The target is a pentapeptide repeat-containing protein from an unclassified Streptomyces, possibly just one domain of it.

Target sequence: MPRHSNFRFAFFTGADLRDAGLENFDLSGASLDNANMSGVKLPNADLRHAFLGGANLTNARLGAADMTGADLGGANLHNAHLSRPRKPVRPTRAPT

Starting minibinder: MPRVDIKKLSPEGLELYLEEAKETLKINIEELAKLYAKSDKANVAKLLRASVKNIPEPFKEGVKEVLKEAAEETKDPEFKKLIEEIIEENFN

The two are predicted to dock like this:
């Protein structure tokens, strides 16, 4: 199992985290509001219940990150690489 | 750290919140020290600087205290120097 470096509840509000390596970090409950996280590397990171309001996540790598319950209000996700694994496409039509 | 408006806390609530923030920072520095020994030192330096750059005024004394203690306790002279640089950058 991947090691998760313990940064639960870390205070990064308004921080400059451009291109930072946060792979496999436990950031659950962390404060990242208004942080500049452009190009940040967060694969497999635990972001459950993290506060990401207004964060700059442009070009972020978020593959397999768990963002359950995270607050992303106003965050910028332009060109971010989000979800793995791929979700199956479900048909929208009901059988007749 | 729970998201709170620190301006609305009672003096007792603020004290508890500051103590929890100090404990969180101690844990983060311990993790950064481990990463510094075995991974990208530039990345660790960035993370440590980020964790203190925008500290609200009520936290500044406690954060400085935690950083000084960490500098005294680490056995890694490069990590000690990094902590001392960050103290100088943010508290003088």
């Amino acid at each position: 199992m991947p090691r998760h470096s313990n940064f639960r509840f870390a205070f990064f509000t308004g921080a400059d985290l451009r291109d930072a390596g946060l792979e496999n970090f436990d950031l659950s409950g962390a404060s990242l509001d208004n942080a500049n996280m452009s190009g940040v590397k967060l694969p497999n990171a635990d972001l459950r219940h993290a506060f990401l309001g207004g964060a700059n996540l442009t070009n972020a790598r978020l593959g397999a990150a768990d963002m359950t319950g995270a607050d992303l209000g106003g965050a910028n996700l332009h060109n971010a690489h989000l979800s793995r694994p791929r979700k199956p496409v479900r048909p929208t039509r009901a059988p007749t | 750290m729970p998201r709170v408006d620190i301006k609305k806390l009672s003096p007792e609530g603020l004290e508890l919140y500051l103590e929890e923030a100090k404990e969180t920072l101690k844990i983060n520095i311990e993790e950064l020290a481990k990463l510094y020994a075995k991974s990208d030192k530039a990345n660790v330096a960035k993370l440590l600087r980020a964790s203190v750059k925008n500290i609200p005024e009520p936290f500044k004394e406690g954060v400085k205290e935690v950083l000084k203690e960490a500098a005294e306790e680490t056995k890694d002279p490069e990590f000690k120097k990094l902590i001392e640089e960050i103290i100088e950058e943010n508290f003088n």

All structures and binding changes described here are computational predictions, and none is a measurement.

The first mutant combines p.Met1Ile and p.Asn28Ile, and the pair is predicted to be tolerated, with binding about unchanged. In the binder's opening loop, Met1 lies against target Phe9 and Phe11 and makes a backbone hydrogen bond with Phe9, whereas isoleucine only grazes Phe9. In helix 1, Ile28 gives up the asparagine's hydrogen bond to the backbone of target Asn6, but stays against Phe7 and reaches Ala10. New nonpolar contact may offset the lost bonds. The starting design remains the incumbent, the best design so far.

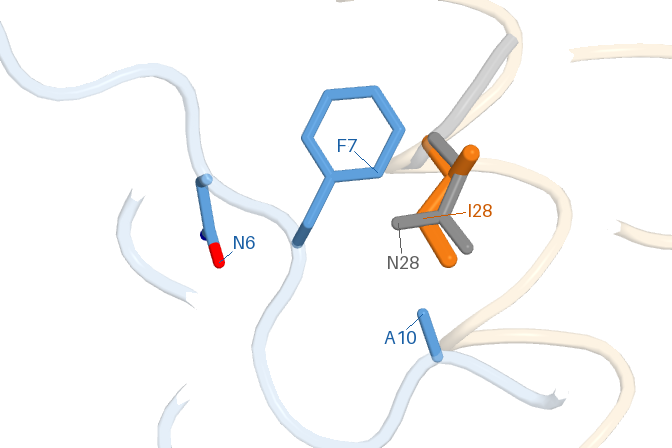
Binder p.Asn28Ile beside target Asn6, Phe7 and Ala10, with the old side chain gray, the new one orange and target residues blue. These views use one predicted model apiece and draw its polar contacts as dashes; the text goes by what most predictions agree on, which may be fewer bonds.

Next come p.Ile27Leu in helix 1 and p.Asn54His in helix 2, which together are expected to hurt badly. Ile27 rests against target Asn6, but leucine, with the same atoms branched differently, finds no lasting contact. Asn54 hydrogen-bonds to the backbone of target Gly14, which the bulkier histidine merely brushes. Either loss could be responsible, and neither replacement is kept.

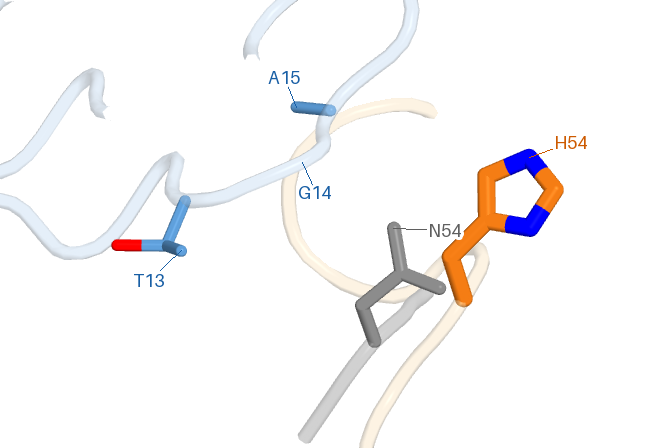
Binder p.Asn54His near target Thr13, Gly14 and Ala15.

The single replacement p.Ser51Gln, in helix 2, brings a predicted gain. Serine and glutamine both lie against target Phe12, so the partner is the same and does not explain the difference. Plausibly the longer, uncharged side chain covers the aromatic ring better. This mutant becomes the incumbent, and Gln51 is carried forward.

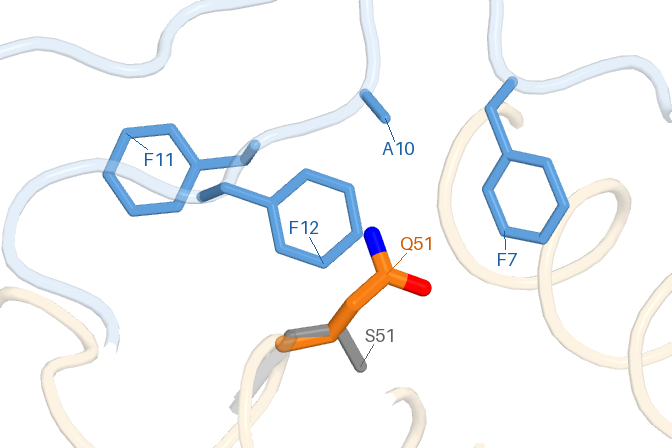
Binder p.Ser51Gln with target Phe7, Ala10, Phe11 and Phe12.

Pairing p.Arg3His with the reversal p.Gln51Ser is predicted to be damaging. In the binder's opening loop, histidine keeps the arginine's contact with target Phe51 and adds a hydrogen bond to target Asp33, while binder Ser51 still meets target Phe12. Giving up the favorable glutamine may be enough to explain the decline, so histidine's own effect is unclear. The incumbent stands.

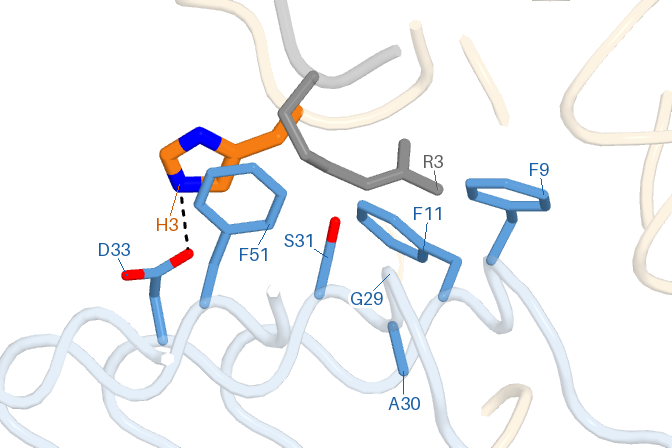
Binder p.Arg3His among target residues including Asp33 and Phe51.

At the same positions, p.Arg3Gln and p.Gln51Phe give a large predicted loss. Binder Gln3 touches target Asp33 in place of target Phe51, and the binder's new phenylalanine reaches target Phe11 as well as Phe12. Elsewhere, binder Asn28 loses its hydrogen bond to target Asn6, binder Glu31 leaves target Ser5, and binder Ala50 leaves target Phe12. An added ring seems attractive on an aromatic surface, but this pair appears to disturb the seating of both helices, and it is set aside.

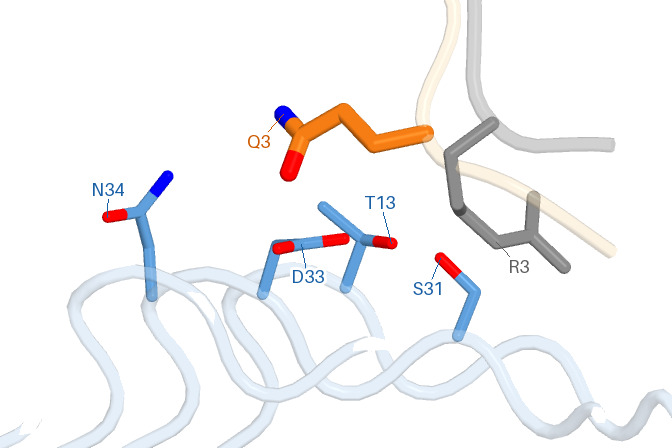
Binder p.Arg3Gln near target Thr13, Ser31, Asp33 and Asn34, with the old binder laid onto the new pose.

The mutant carrying p.Glu31Tyr and p.Leu47Trp is predicted to be severely damaging, and the model cannot place it reliably on the target. In the incumbent, Glu31 of helix 1 runs along target Ser5, Asn6 and Phe7 and hydrogen-bonds to the Asn6 backbone. Leu47 of helix 2 fits against target Leu22 and Phe25. Large rings could crowd either site, though without a trustworthy structure that remains an inference.

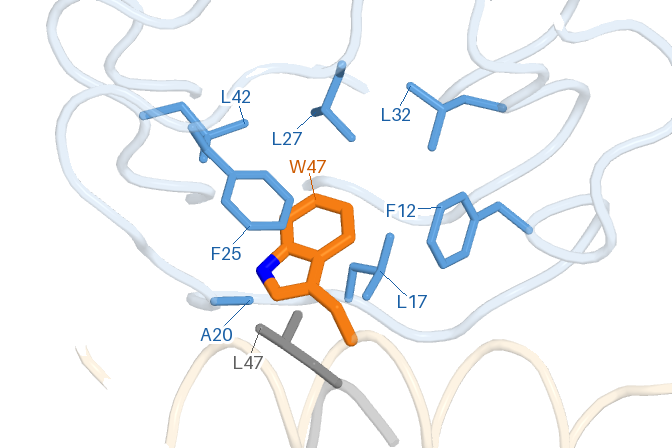
Binder p.Leu47Trp with target residues including Phe12, Leu17 and Phe25.

With p.Ile27Thr and p.Glu31Lys, both in helix 1, a heavy loss is predicted and the binding geometry is again uncertain. Ile27 has only a glancing contact with target Asn6 in the incumbent, which makes the charge reversal the likelier cause. Lysine cannot accept a hydrogen bond as glutamate does, and it brings positive charge near target Arg3. The two effects are not separated, and the incumbent is unchanged.

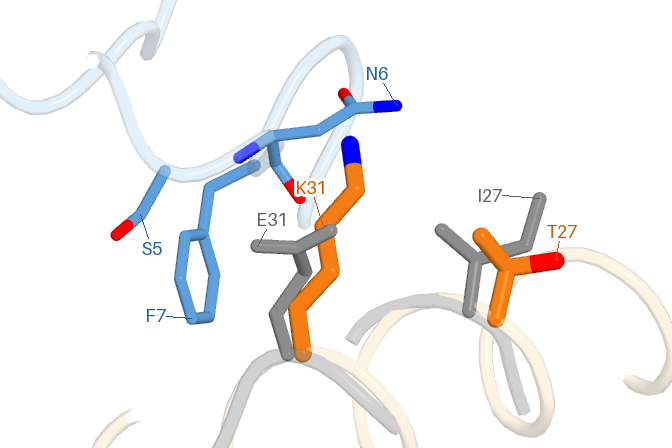
Binder p.Glu31Lys and p.Ile27Thr by target Ser5, Asn6 and Phe7, with the mutant laid onto the earlier design's pose.

On its own, p.Leu47Tyr is expected to hurt greatly, leaving no dependable model of the complex. Here the effect belongs to one position. Leucine offers compact, nonpolar contact to target Leu22 and Phe25, whereas tyrosine needs room for a rigid ring and a partner for its hydroxyl. Together with the tryptophan mutant, this suggests that the site has little space for aromatic bulk. Leu47 stays.

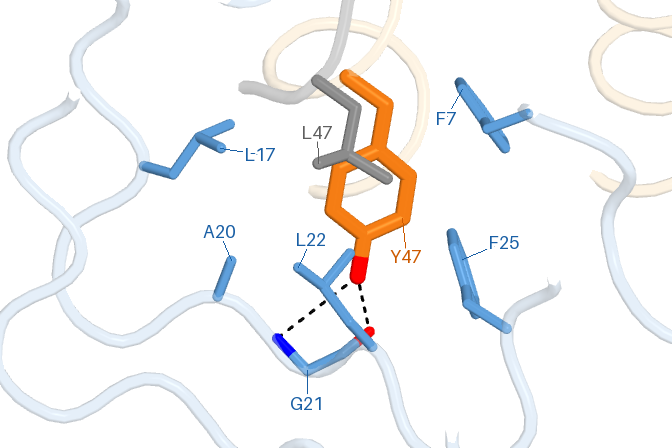
Binder p.Leu47Tyr with target residues including Leu17, Leu22 and Phe25.

For p.Gln51Glu, the prediction is a steep loss. Glutamate has nearly the shape of glutamine and still lies against target Phe12, but binder Asn28 no longer bonds to the backbone of target Asn6. The likely problem is charge, since a carboxylate is costly to shield from water and an aromatic face offers little in return. The incumbent keeps its neutral amide.

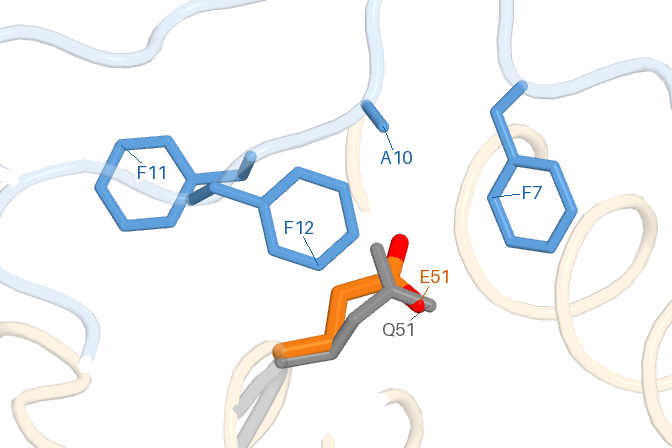
Binder p.Gln51Glu with target Phe7, Ala10, Phe11 and Phe12.

In helix 2, p.Asn43Trp and p.Lys46Tyr are together predicted to be highly damaging, and no convincing bound arrangement emerges. Asn43 sits against target Gly21 and hydrogen-bonds to its backbone, while Lys46 bonds to the backbone of target Arg18 and touches Ala20. Exposed backbone suits polar side chains of the right reach, and the bulky rings probably cannot reproduce that geometry. Both original residues are retained.

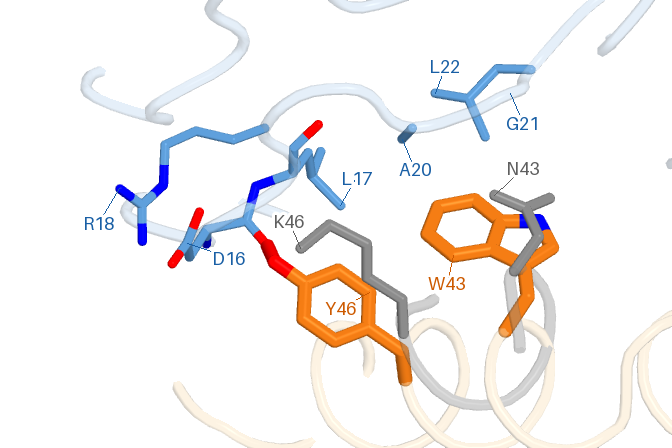
Binder p.Lys46Tyr and p.Asn43Trp along target residues including Arg18, Ala20 and Gly21.

A predicted loss follows from p.Glu31Ser with p.Pro56Val. Binder Ser31 preserves the hydrogen bond to the target Asn6 backbone and the contact with Ser5, but not the broader fit against Asn6 and Phe7. In the loop after helix 2, valine lacks the proline's steady contact with target Phe11. Reduced coverage of either ring could explain the result, and the incumbent holds.

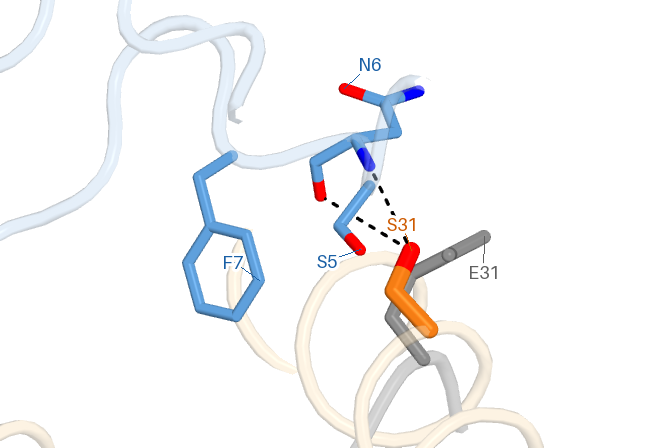
Binder p.Glu31Ser beside target Ser5, Asn6 and Phe7.

The combination of p.Thr24Tyr and p.Asn54Thr is predicted to be tolerated, with no clear change. In helix 1, tyrosine meets target Phe9 just as threonine does. Binder Thr54 exchanges the hydrogen bond to target Gly14 for contact with Ala15, and binder Ala50 slips off target Leu17. The Gly14 bond thus seems dispensable, at least in this pairing, but the mutant does not displace the incumbent.

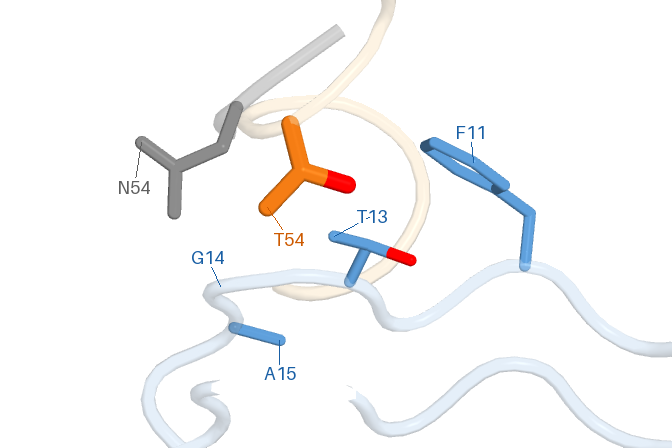
Binder p.Asn54Thr near target Phe11, Thr13, Gly14 and Ala15.

Combining p.Thr24Val with p.Ala50Tyr is expected to hurt severely, and the model finds no reliable way to seat the binder. Valine is close in size to the threonine that touches target Phe9. Ala50, however, holds only a methyl group between helix 2 and target Phe12 and Leu17. Crowding by tyrosine is the more plausible cause, though it is not tested alone. Neither replacement is adopted.

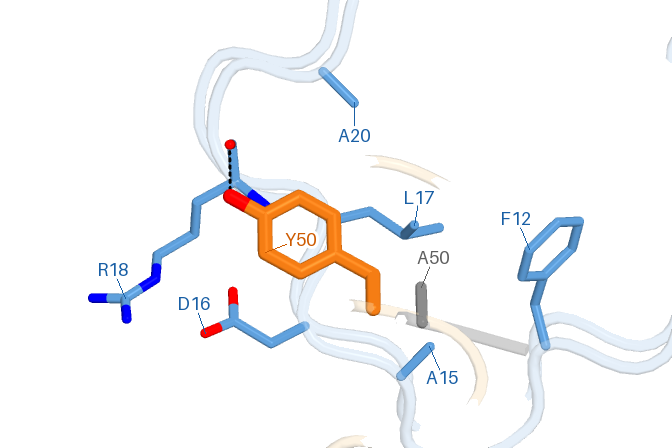
Binder p.Ala50Tyr among target residues including Phe12 and Leu17.

The replacements p.Glu31Asp and p.Asn43Gly produce a large predicted loss, with the complex left poorly defined. Aspartate keeps the charge but may be too short to follow target Ser5, Asn6 and Phe7. Glycine removes the side chain that bonds to target Gly21, and it can also loosen a helix. Each helix has a polar anchor altered, so the cause cannot be assigned. The incumbent remains.

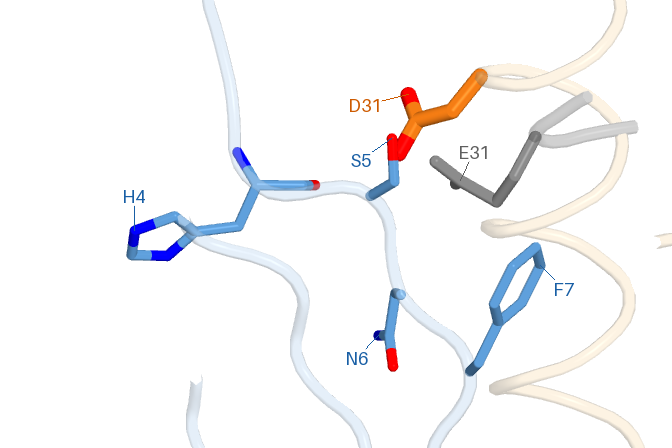
Binder p.Glu31Asp beside target His4, Ser5, Asn6 and Phe7.

Within helix 1, p.Thr24Ser and p.Leu35Arg are predicted to be strongly damaging. Both positions keep their respective target partners, Phe9 and Phe25, and gain hydrogen bonds, Ser24 to the backbone of target Asn6 and Arg35 to that of target Glu23. Binder Tyr17 and Ala21 also reach target Phe9. Yet binder Glu31 loses its bond to target Asn6 and its fit against Asn6 and Phe7. The helix apparently shifts, at a cost the new contacts do not repay, and the mutant is dropped.

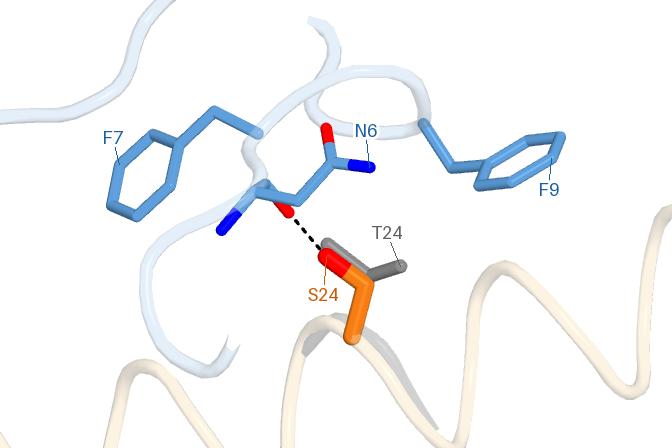
Binder p.Thr24Ser near target Asn6, Phe7 and Phe9, with the old binder laid onto the new pose.

The mutant with p.Ala21Leu and p.Asn54Ser is predicted to be advantageous. Ala21 in helix 1 has no regular partner, whereas leucine reaches target Phe11. Binder Ser54 gives up the bond to target Gly14 and settles against Phe11 and Ala15. Binder Met1 also engages target Phe9 and Phe11, although binder Ala50 leaves target Phe12. Fuller enclosure of Phe11 is a reasonable explanation, and both replacements pass into the new incumbent.

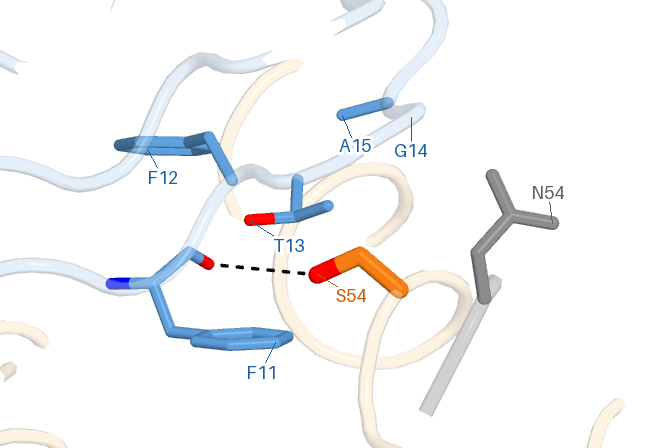
Binder p.Asn54Ser with target Phe11, Phe12, Thr13, Gly14 and Ala15.

Adding p.Ile55Tyr and p.Val63Ala is expected to help. In the loop after helix 2, both isoleucine and tyrosine touch target Phe11, but the ring may offer it a broader surface. Position 63 in helix 3 has no persistent target contact either way, so any effect there is presumably indirect. Binder Met1 now rests on target Phe9, without its backbone bond or its Phe11 contact. The pair is carried forward as the incumbent.

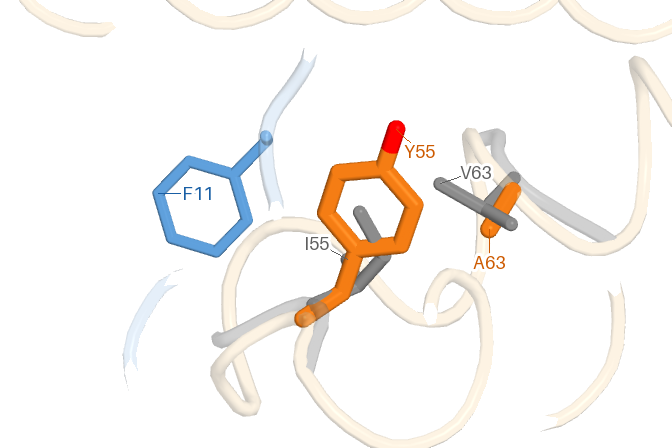
Binder p.Ile55Tyr and p.Val63Ala, shown with target Phe11.

The pairing of p.Ser54Met with the reversal p.Tyr55Ile gives a predicted loss. In the incumbent, Ser54 hydrogen-bonds to the backbone of target Phe11 and nestles against Phe11, Phe12 and Ala15. Methionine instead lies by target Gly14 and Ala15. Binder Ile55 only skims target Phe11, and binder Leu21 loses it too. The group around that ring appears to come apart, so Ser54 and Tyr55 stay.

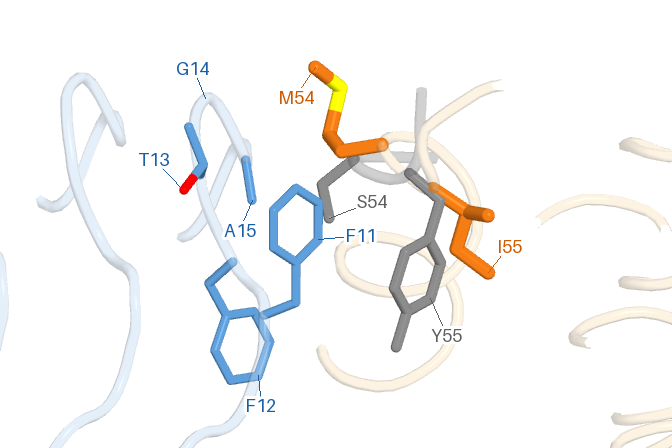
Binder p.Ser54Met and p.Tyr55Ile along target Phe11 through Ala15.

The best design overall carries p.Ala21Leu, p.Ser51Gln, p.Asn54Ser, p.Ile55Tyr and p.Val63Ala. It is predicted to bind far better than the starting design, and its interface is modelled with confidence.

Final sequence: MPRVDIKKLSPEGLELYLEELKETLKINIEELAKLYAKSDKANVAKLLRAQVKSYPEPFKEGAKEVLKEAAEETKDPEFKKLIEEIIEENFN

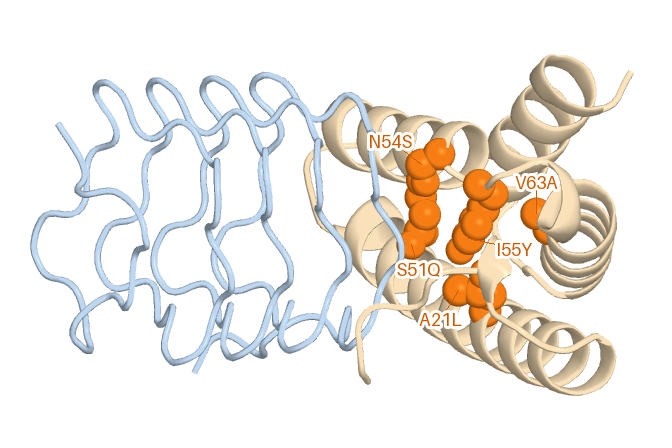
The final complex, with the target pale blue, the binder pale orange and side chains that differ from the start as orange spheres.

Against this target, the predictions favor a binder that covers the loop phenylalanines while hydrogen-bonding to the backbone beside them. Target Phe11 is best served by nonpolar Leu21, aromatic Tyr55, Pro56 and a small, polar Ser54. Target Phe12 favors neutral glutamine at binder position 51 over serine or glutamate. Compact leucines at binder positions 32, 35 and 47 suit target Phe7, Leu22 and Phe25.

The favored polar anchors are binder Asn28 and Glu31 at the backbone of target Asn6, and binder Asn43 and Lys46 at the backbones of target Gly21 and Arg18. In the final model, binder Glu31 also forms a salt bridge with target Arg3, and the binder's own Arg3 pairs with target Asp33 and Asp71.

The clearest things to avoid, according to the predictions, are tyrosine at binder position 47 and negative charge at 51. Paired replacements also argue, less directly, against large rings at 43, 46, 47 and 50, against shortening, enlarging or reversing the charge of Glu31, and against new contacts that come at the expense of helix 1's hold on target Asn6 and Phe7.